# Designing a minibinder against a Streptomycetaceae RNA-binding protein

How can a helical binder cover exposed hydrophobic side chains while also accommodating the charged and polar groups among them? That was the problem at this site on an RNA-binding protein from Streptomycetaceae, where strands and loops set greasy and hydrogen-bonding residues side by side. All structures and binding outcomes here were predicted by modelling, and none was measured.

Target sequence: MTDTAEWEAAKRDFPIGHPVTGRIAAVRPFGMFVALPGRPEVIAVLDAISYHPDQDPIPPEQWPGVGEEIGAVVSSHAEHNHQIKLRVG

Starting binder, 88 residues: MREKVKKEFEKVMEIGRRFKDEVLIGTMEYLYEKLDNAPDEFLEYIGEKLKDFLDKADKLSKRKLKRVIMKLMSQLGTDYVYYERKNQ

Structure prediction before any mutation:
């Protein structure tokens, strides 16, 4: 669980609109959890519907696998669950 | 409350299965299986979201309905992780 101080620091490190490079930490049916550099306790999520936000979700067999790096952009800071939301497109 | 939420979730799954989308179906099935062990706090949250969706579903075009239900299921999935960690 990311406490308030860690969450505020994460938002400073990963501002909305900022490009980031992360590594796929886990895959779920709804999307992927991404490990962000320097902040291993921060939950960052690339939702399947946010992969290409103007298109239908990419089928899971086309998603990057656990351990692969991915370039993304911070799309929002989800305050209710302290999650960094990402998008590719 | 748990059985009521499960029944409402089943109604949503019936709607979502019509689109035959692998991501949507997989997400709905994942979440449905989690309902048996979900904390009461999460069940209350889910129940509110399911009711809101079901009240509006028949007013949406087919394309918008698919996007709304996919967005709802993704949101519930990421929120389940939060509630799961909170209640370890």
């Amino acid at each position: 669980m990311t406490d308030t101080a860690e969450w505020e620091a994460a938002k400073r490190d990963f501002p909305i609109g900022h490009p980031v490079t992360g590594r796929i930490a886990a895959v779920r049916p709804f999307g992927m959890f991404v490990a962000l550099p320097g902040r291993p306790e921060v939950i960052a999520v690339l939702d399947a519907i946010s992969y290409h936000p103007d298109q239908d979700p990419i089928p899971p067999e086309q998603w990057p696998g656990v351990g692969e790096e991915i370039g993304a952009v911070v799309s929002s800071h989800a305050e209710h669950n302290h999650q960094i939301k990402l998008r590719v497109g | 409350m748990r059985e009521k939420v499960k029944k409402e979730f089943e109604k949503v799954m019936e709607i979502g299965r019509r689109f035959k989308d692998e991501v949507l179906i997989g997400t709905m099935e994942y979440l449905y299986e989690k309902l048996d062990n979900a904390p009461d706090e999460f069940l209350e949250y889910i129940g509110e979201k399911l009711k809101d969706f079901l009240d509006k579903a028949d007013k949406l075009s087919k394309r918008k309905l698919k996007r709304v239900i996919m967005k709802l299921m993704s949101q519930l999935g990421t929120d389940y992780v939060y509630y799961e960690r909170k209640n370890q």

The binder initially met the target through helices 2 and 4. Each variant was compared with the parent sequence, meaning the best design up to that point.

## 1. Y30W/D55K/T78A

Against the parent sequence, Y30W/D55K/T78A had the predicted binding advantage, and it was carried forward. On helix 2, Trp30 covered target Arg28, Pro29 and Phe30, as tyrosine had. On helix 4, Ala78 kept the backbone hydrogen bond to target Gln83 but gave up threonine's bond to Lys85 and its packing against Phe30 and Val45. Binder position 55 made no lasting contact either way. The contacts did not explain the gain.

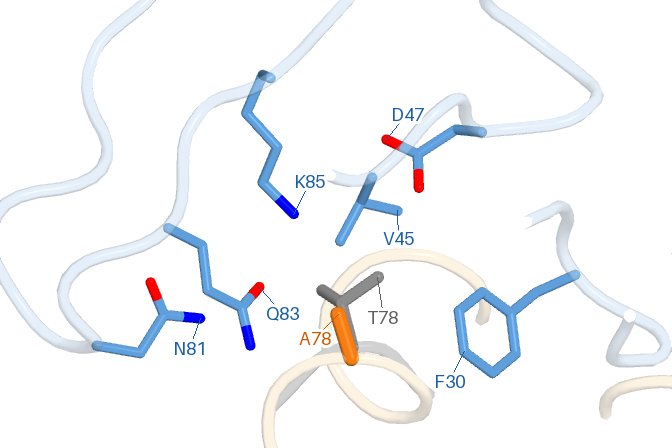
T78A near target Phe30, Val45, Gln83 and Lys85, with the old side chain gray, the new one orange and target residues blue. Throughout, dashed lines are the polar contacts of just the one model drawn; the discussion ignores those that don't recur across predictions.

## 2. E22N/D79Q

For predicted binding, E22N/D79Q was harmful. Asn22 escaped glutamate's like-charge pairing with target Glu61 but also lost contact with Pro60. Gln79 still hydrogen-bonded to target His80 and Asn81, although with a longer, uncharged side chain. Either swap could have been responsible.

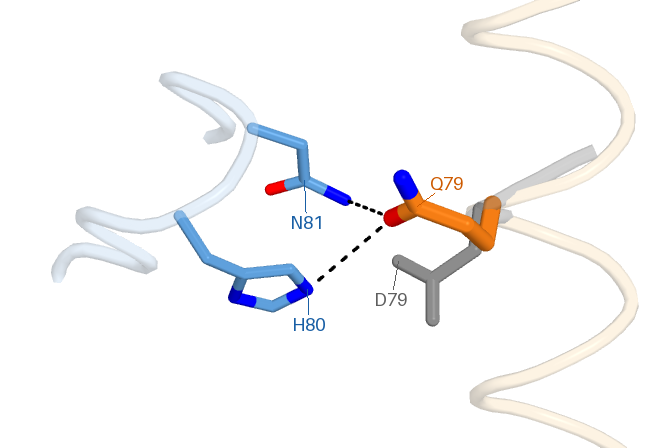
D79Q beside target His80 and Asn81.

## 3. S74V/Q75D

For S74V/Q75D, the computed binding verdict was strongly favorable, and both swaps were kept. Binder Ser74 had hydrogen-bonded to target Asp47, whereas valine nestled against Phe30, Asp47 and Ile49. Asp75 replaced a glutamine with no stable contact and put negative charge near target Asp47. Hydrophobic burial at 74 plausibly outweighed that repulsion, though neither swap was tested alone.

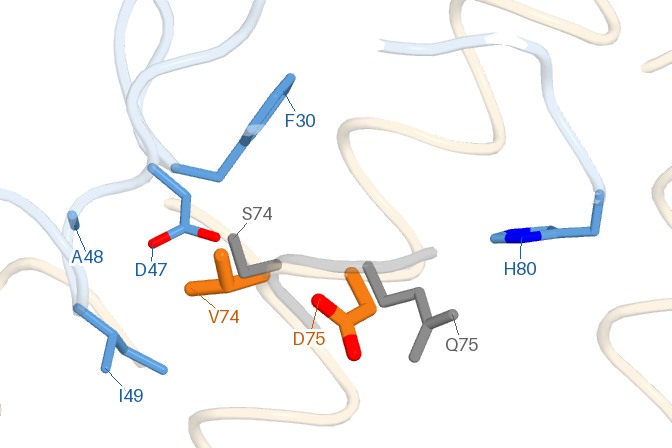
S74V/Q75D with target Phe30, Asp47 and Ile49.

## 4. D21V/K86S

As a pair, D21V/K86S appeared to disfavor modelled binding greatly. Binder loop residue 21 only grazed the target before and after, while Ser86 retained little of lysine's packing against target Met1. Binder Glu22 and Val23 also lost contacts, and gains elsewhere, including a salt bridge from binder Lys66 to target Asp56, did not compensate.

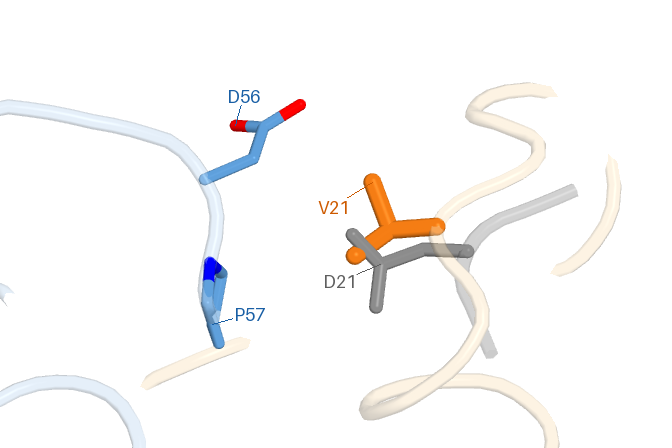
D21V near target Asp56 and Pro57.

## 5. Y45F/K86R

With Y45F/K86R, predicted affinity worsened. On helix 3, Phe45 lay against target His80, which tyrosine had only brushed. However, Arg86 lost target Met1, and binder Val74 slipped off target Ile49. These losses may have outweighed the gains, among them a salt bridge from binder Arg85 to target Glu41.

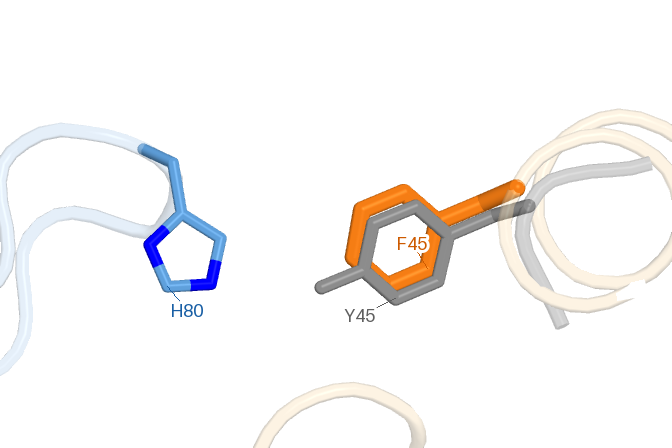
Y45F beside target His80.

## 6. T27I/M70F

The model indicated improved binding for T27I/M70F, which became the parent sequence. Ile27 traded threonine's hydrogen bonds to the backbone of target Pro29 and Phe30 for nonpolar contact with both. Phe70 spanned target Ile49 and Pro57, where methionine had reached only Ile49. Binder Tyr45 also gained packing and a hydrogen bond with target His80. Better coverage of the hydrophobic loops was a likely contributor.

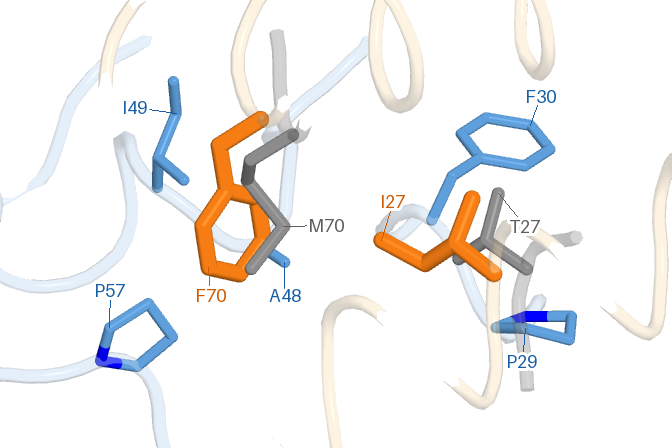
T27I/M70F with target Pro29, Phe30, Ile49 and Pro57.

## 7. K71E/D79E/Y82L

Between K71E/D79E/Y82L and the parent sequence, the parent held a large predicted advantage. Glu71 still rested on target Ile49, and Glu79 still bonded to His80 and Asn81. Leu82 kept target Asn81 but lacked tyrosine's reach to Met1, which binder Lys86 also lost. Uncovering Met1 may have hurt, as may the added negative charge on helix 4 near an acidic target surface.

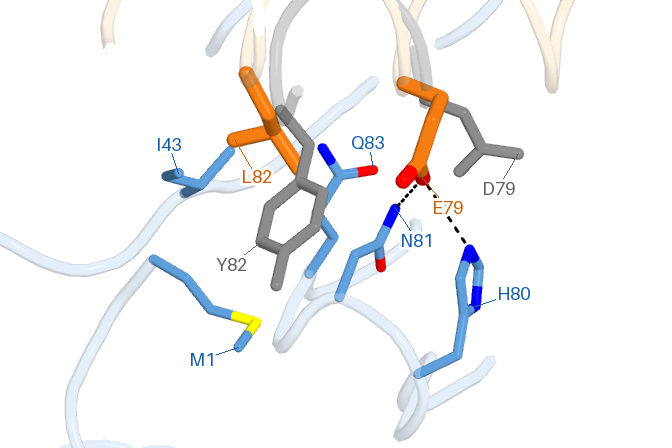
Y82L/D79E with target Met1, His80 and Asn81.

## 8. Y45G/G77A

Y45G/G77A was detrimental to computed binding. Glycine at 45 removed the ring and hydroxyl that had engaged target His80. Ala77 pressed on target Phe30, which glycine had scarcely touched, while binder Val74 lost Phe30 and Ile27 lost Pro29. The added methyl group may have pushed neighboring contacts apart.

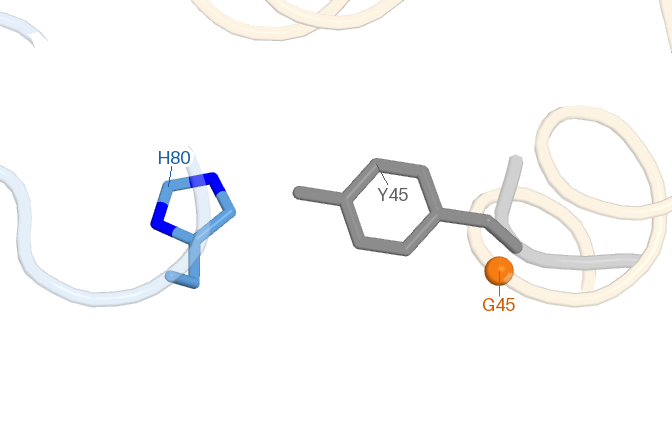
Y45G beside target His80.

## 9. D79S/V81T

The predicted verdict on D79S/V81T was unfavorable. The shorter Ser79 lost aspartate's hydrogen bonds to target His80 and Asn81. Thr81, shaped like valine but more polar, kept target Phe33 and lost Phe30. Each swap thus gave up a potentially useful interaction.

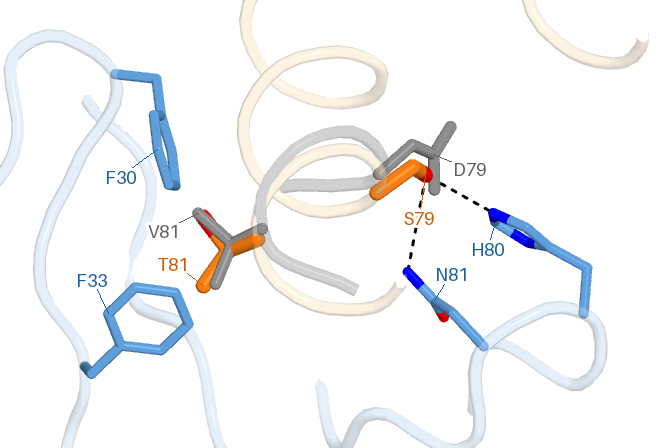
D79S/V81T with target Phe30, Phe33, His80 and Asn81.

## 10. G77P/D79R

Taken together, G77P/D79R appeared to disfavor predicted binding severely. The model could not place this variant reliably, so its contacts were unknown. Proline could have distorted helix 4 beside target Phe30, and arginine put a long cation where aspartate had bonded to His80 and Asn81.

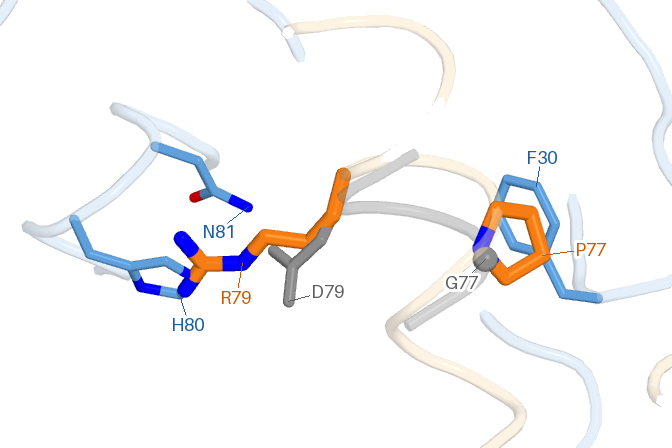
G77P/D79R laid onto the parent's pose, near target Phe30, His80 and Asn81.

## 11. E22M/R85V

With E22M/R85V, predicted affinity was roughly maintained, and the parent sequence stayed. Binder Glu22 had only skimmed target Pro59, and methionine found no regular partner. Binder position 85 exchanged a glancing contact with target Ile43 for one with Met1. Both positions seemed peripheral by this stage.

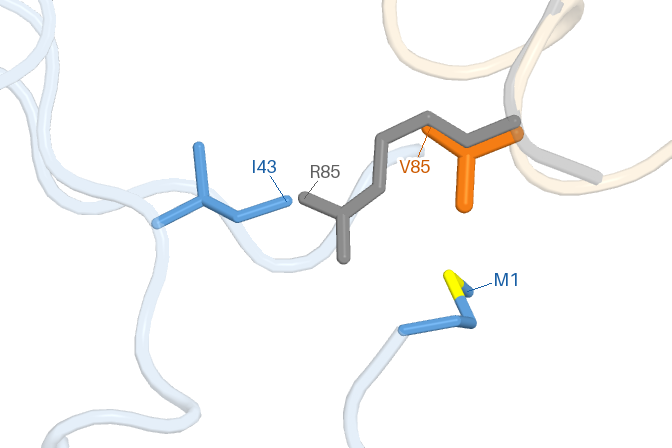
R85V near target Met1 and Ile43.

## 12. Y45F/K86R

Applied to the current parent sequence, Y45F/K86R left modelled binding essentially unaltered and was not adopted. Phe45 stayed against target His80 without tyrosine's hydrogen bond, suggesting that the hydroxyl was dispensable. Arg86 made only faint contact with target Met1. The same pair had been harmful in variant 5, so its effect may have depended on the surrounding sequence.

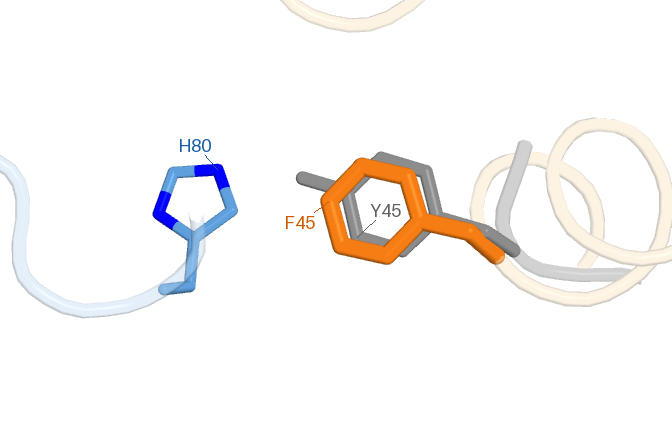
Y45F next to target His80.

## 13. W30M/G77H

Against W30M/G77H, the parent sequence had a wide advantage in predicted binding. No trustworthy bound arrangement emerged. Methionine removed the broad ring that had covered target Pro29 and Phe30, and histidine added bulk at binder position 77, where even alanine had met target Phe30. Lost coverage or crowding were both possible causes.

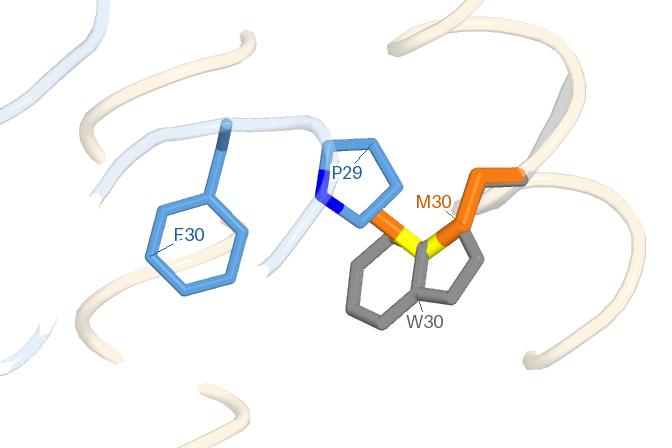
W30M laid onto the parent's pose, beside target Pro29 and Phe30.

## 14. G26W/F70I

For computed binding, G26W/F70I was very harmful. Trp26 reached target Pro29 and Pro60, where glycine had just grazed Pro29. Ile70 held target Pro57 but lost Ile49. Binder Tyr45 also left target His80, and Val23 left Ile58, suggesting that the whole binder had shifted.

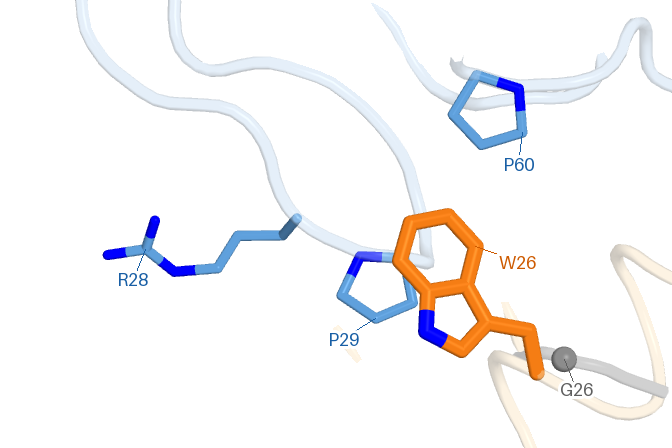
G26W with target Arg28, Pro29 and Pro60.

## 15. F70W/D79N

The modelled verdict on F70W/D79N was strongly unfavorable. Trp70 added target Ala48 to phenylalanine's partners, but binder Val23 moved from target Pro57 and Ile58 to Pro59, and Tyr45 lost its hydrogen bond. Asn79 preserved the bonds to target His80 and Asn81 without the charge. An oversized ring or the missing carboxylate could have accounted for the decline.

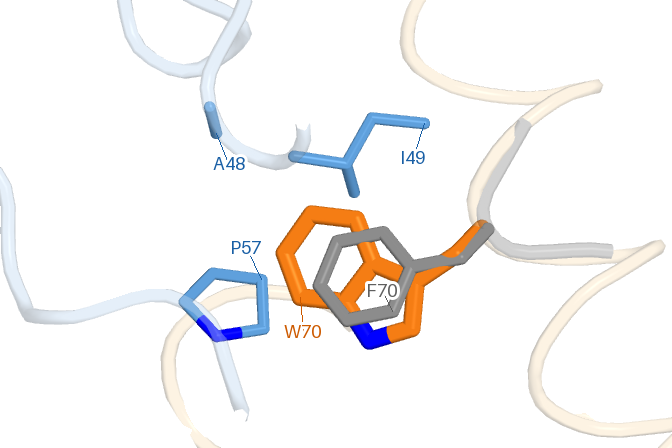
F70W with target Ala48, Ile49 and Pro57.

## 16. A78F/Y82F

In combination, A78F/Y82F appeared to disfavor predicted binding heavily. Phe78 spread over target Phe30, Gly31, Phe33, Val45 and Asp47 but lost alanine's backbone hydrogen bond to Gln83. Phe82 kept tyrosine's packing on target Met1 and Asn81. Binder Val23 and Tyr45 lost contacts too, so the ring at 78 may have propped the interface open.

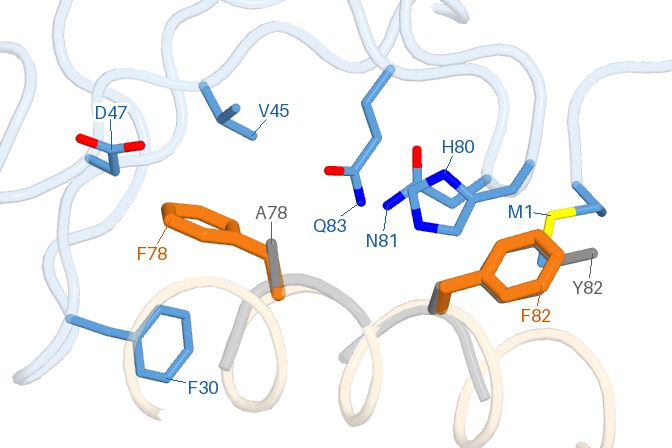
A78F/Y82F with target Met1, Phe30, Val45, Asp47, Asn81 and Gln83.

## The resulting design

The best design was variant 6, carrying Y30W/D55K/T78A, S74V/Q75D and T27I/M70F. Its predicted binding was far better than that of the starting binder, and its interface was modelled with confidence.

Final sequence: MREKVKKEFEKVMEIGRRFKDEVLIGIMEWLYEKLDNAPDEFLEYIGEKLKDFLKKADKLSKRKLKRVIFKLMVDLGADYVYYERKNQ

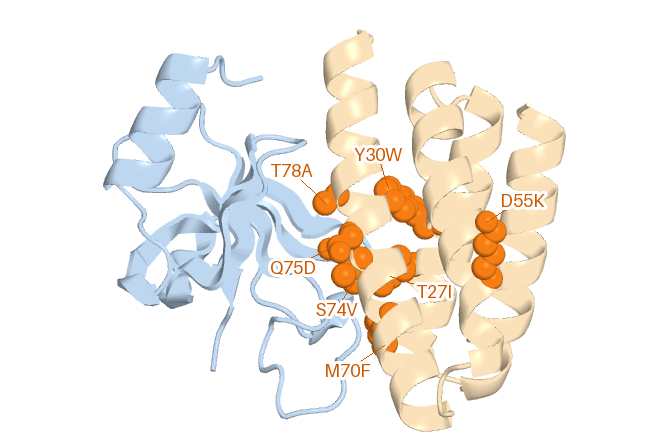
The final complex, with the target pale blue, the binder pale orange and side chains changed from the start as orange spheres.

## What this target wants

The predictions favored fitted hydrophobic coverage. Binder Ile27 and Trp30 covered target Pro29 and Phe30, while Val74 and Val81 met Phe30 from helix 4. Binder Phe70 bridged target Ile49 and Pro57, with Val23 alongside on Pro57 and Ile58.

At the more polar end, the models preferred binder Asp79 bonded to target His80 and Asn81, an aromatic ring at 45 against His80, and Tyr82 and Lys86 near Met1. Every variant replacing Asp79 fared worse, even when its hydrogen bonds survived.

The predictions argued against bulk at binder positions 26 and 78, anything but glycine at 77, and isoleucine or tryptophan at 70. Because swaps always came in groups, these preferences remained inferences, but added contact at one position repeatedly came with losses elsewhere and weaker predicted binding.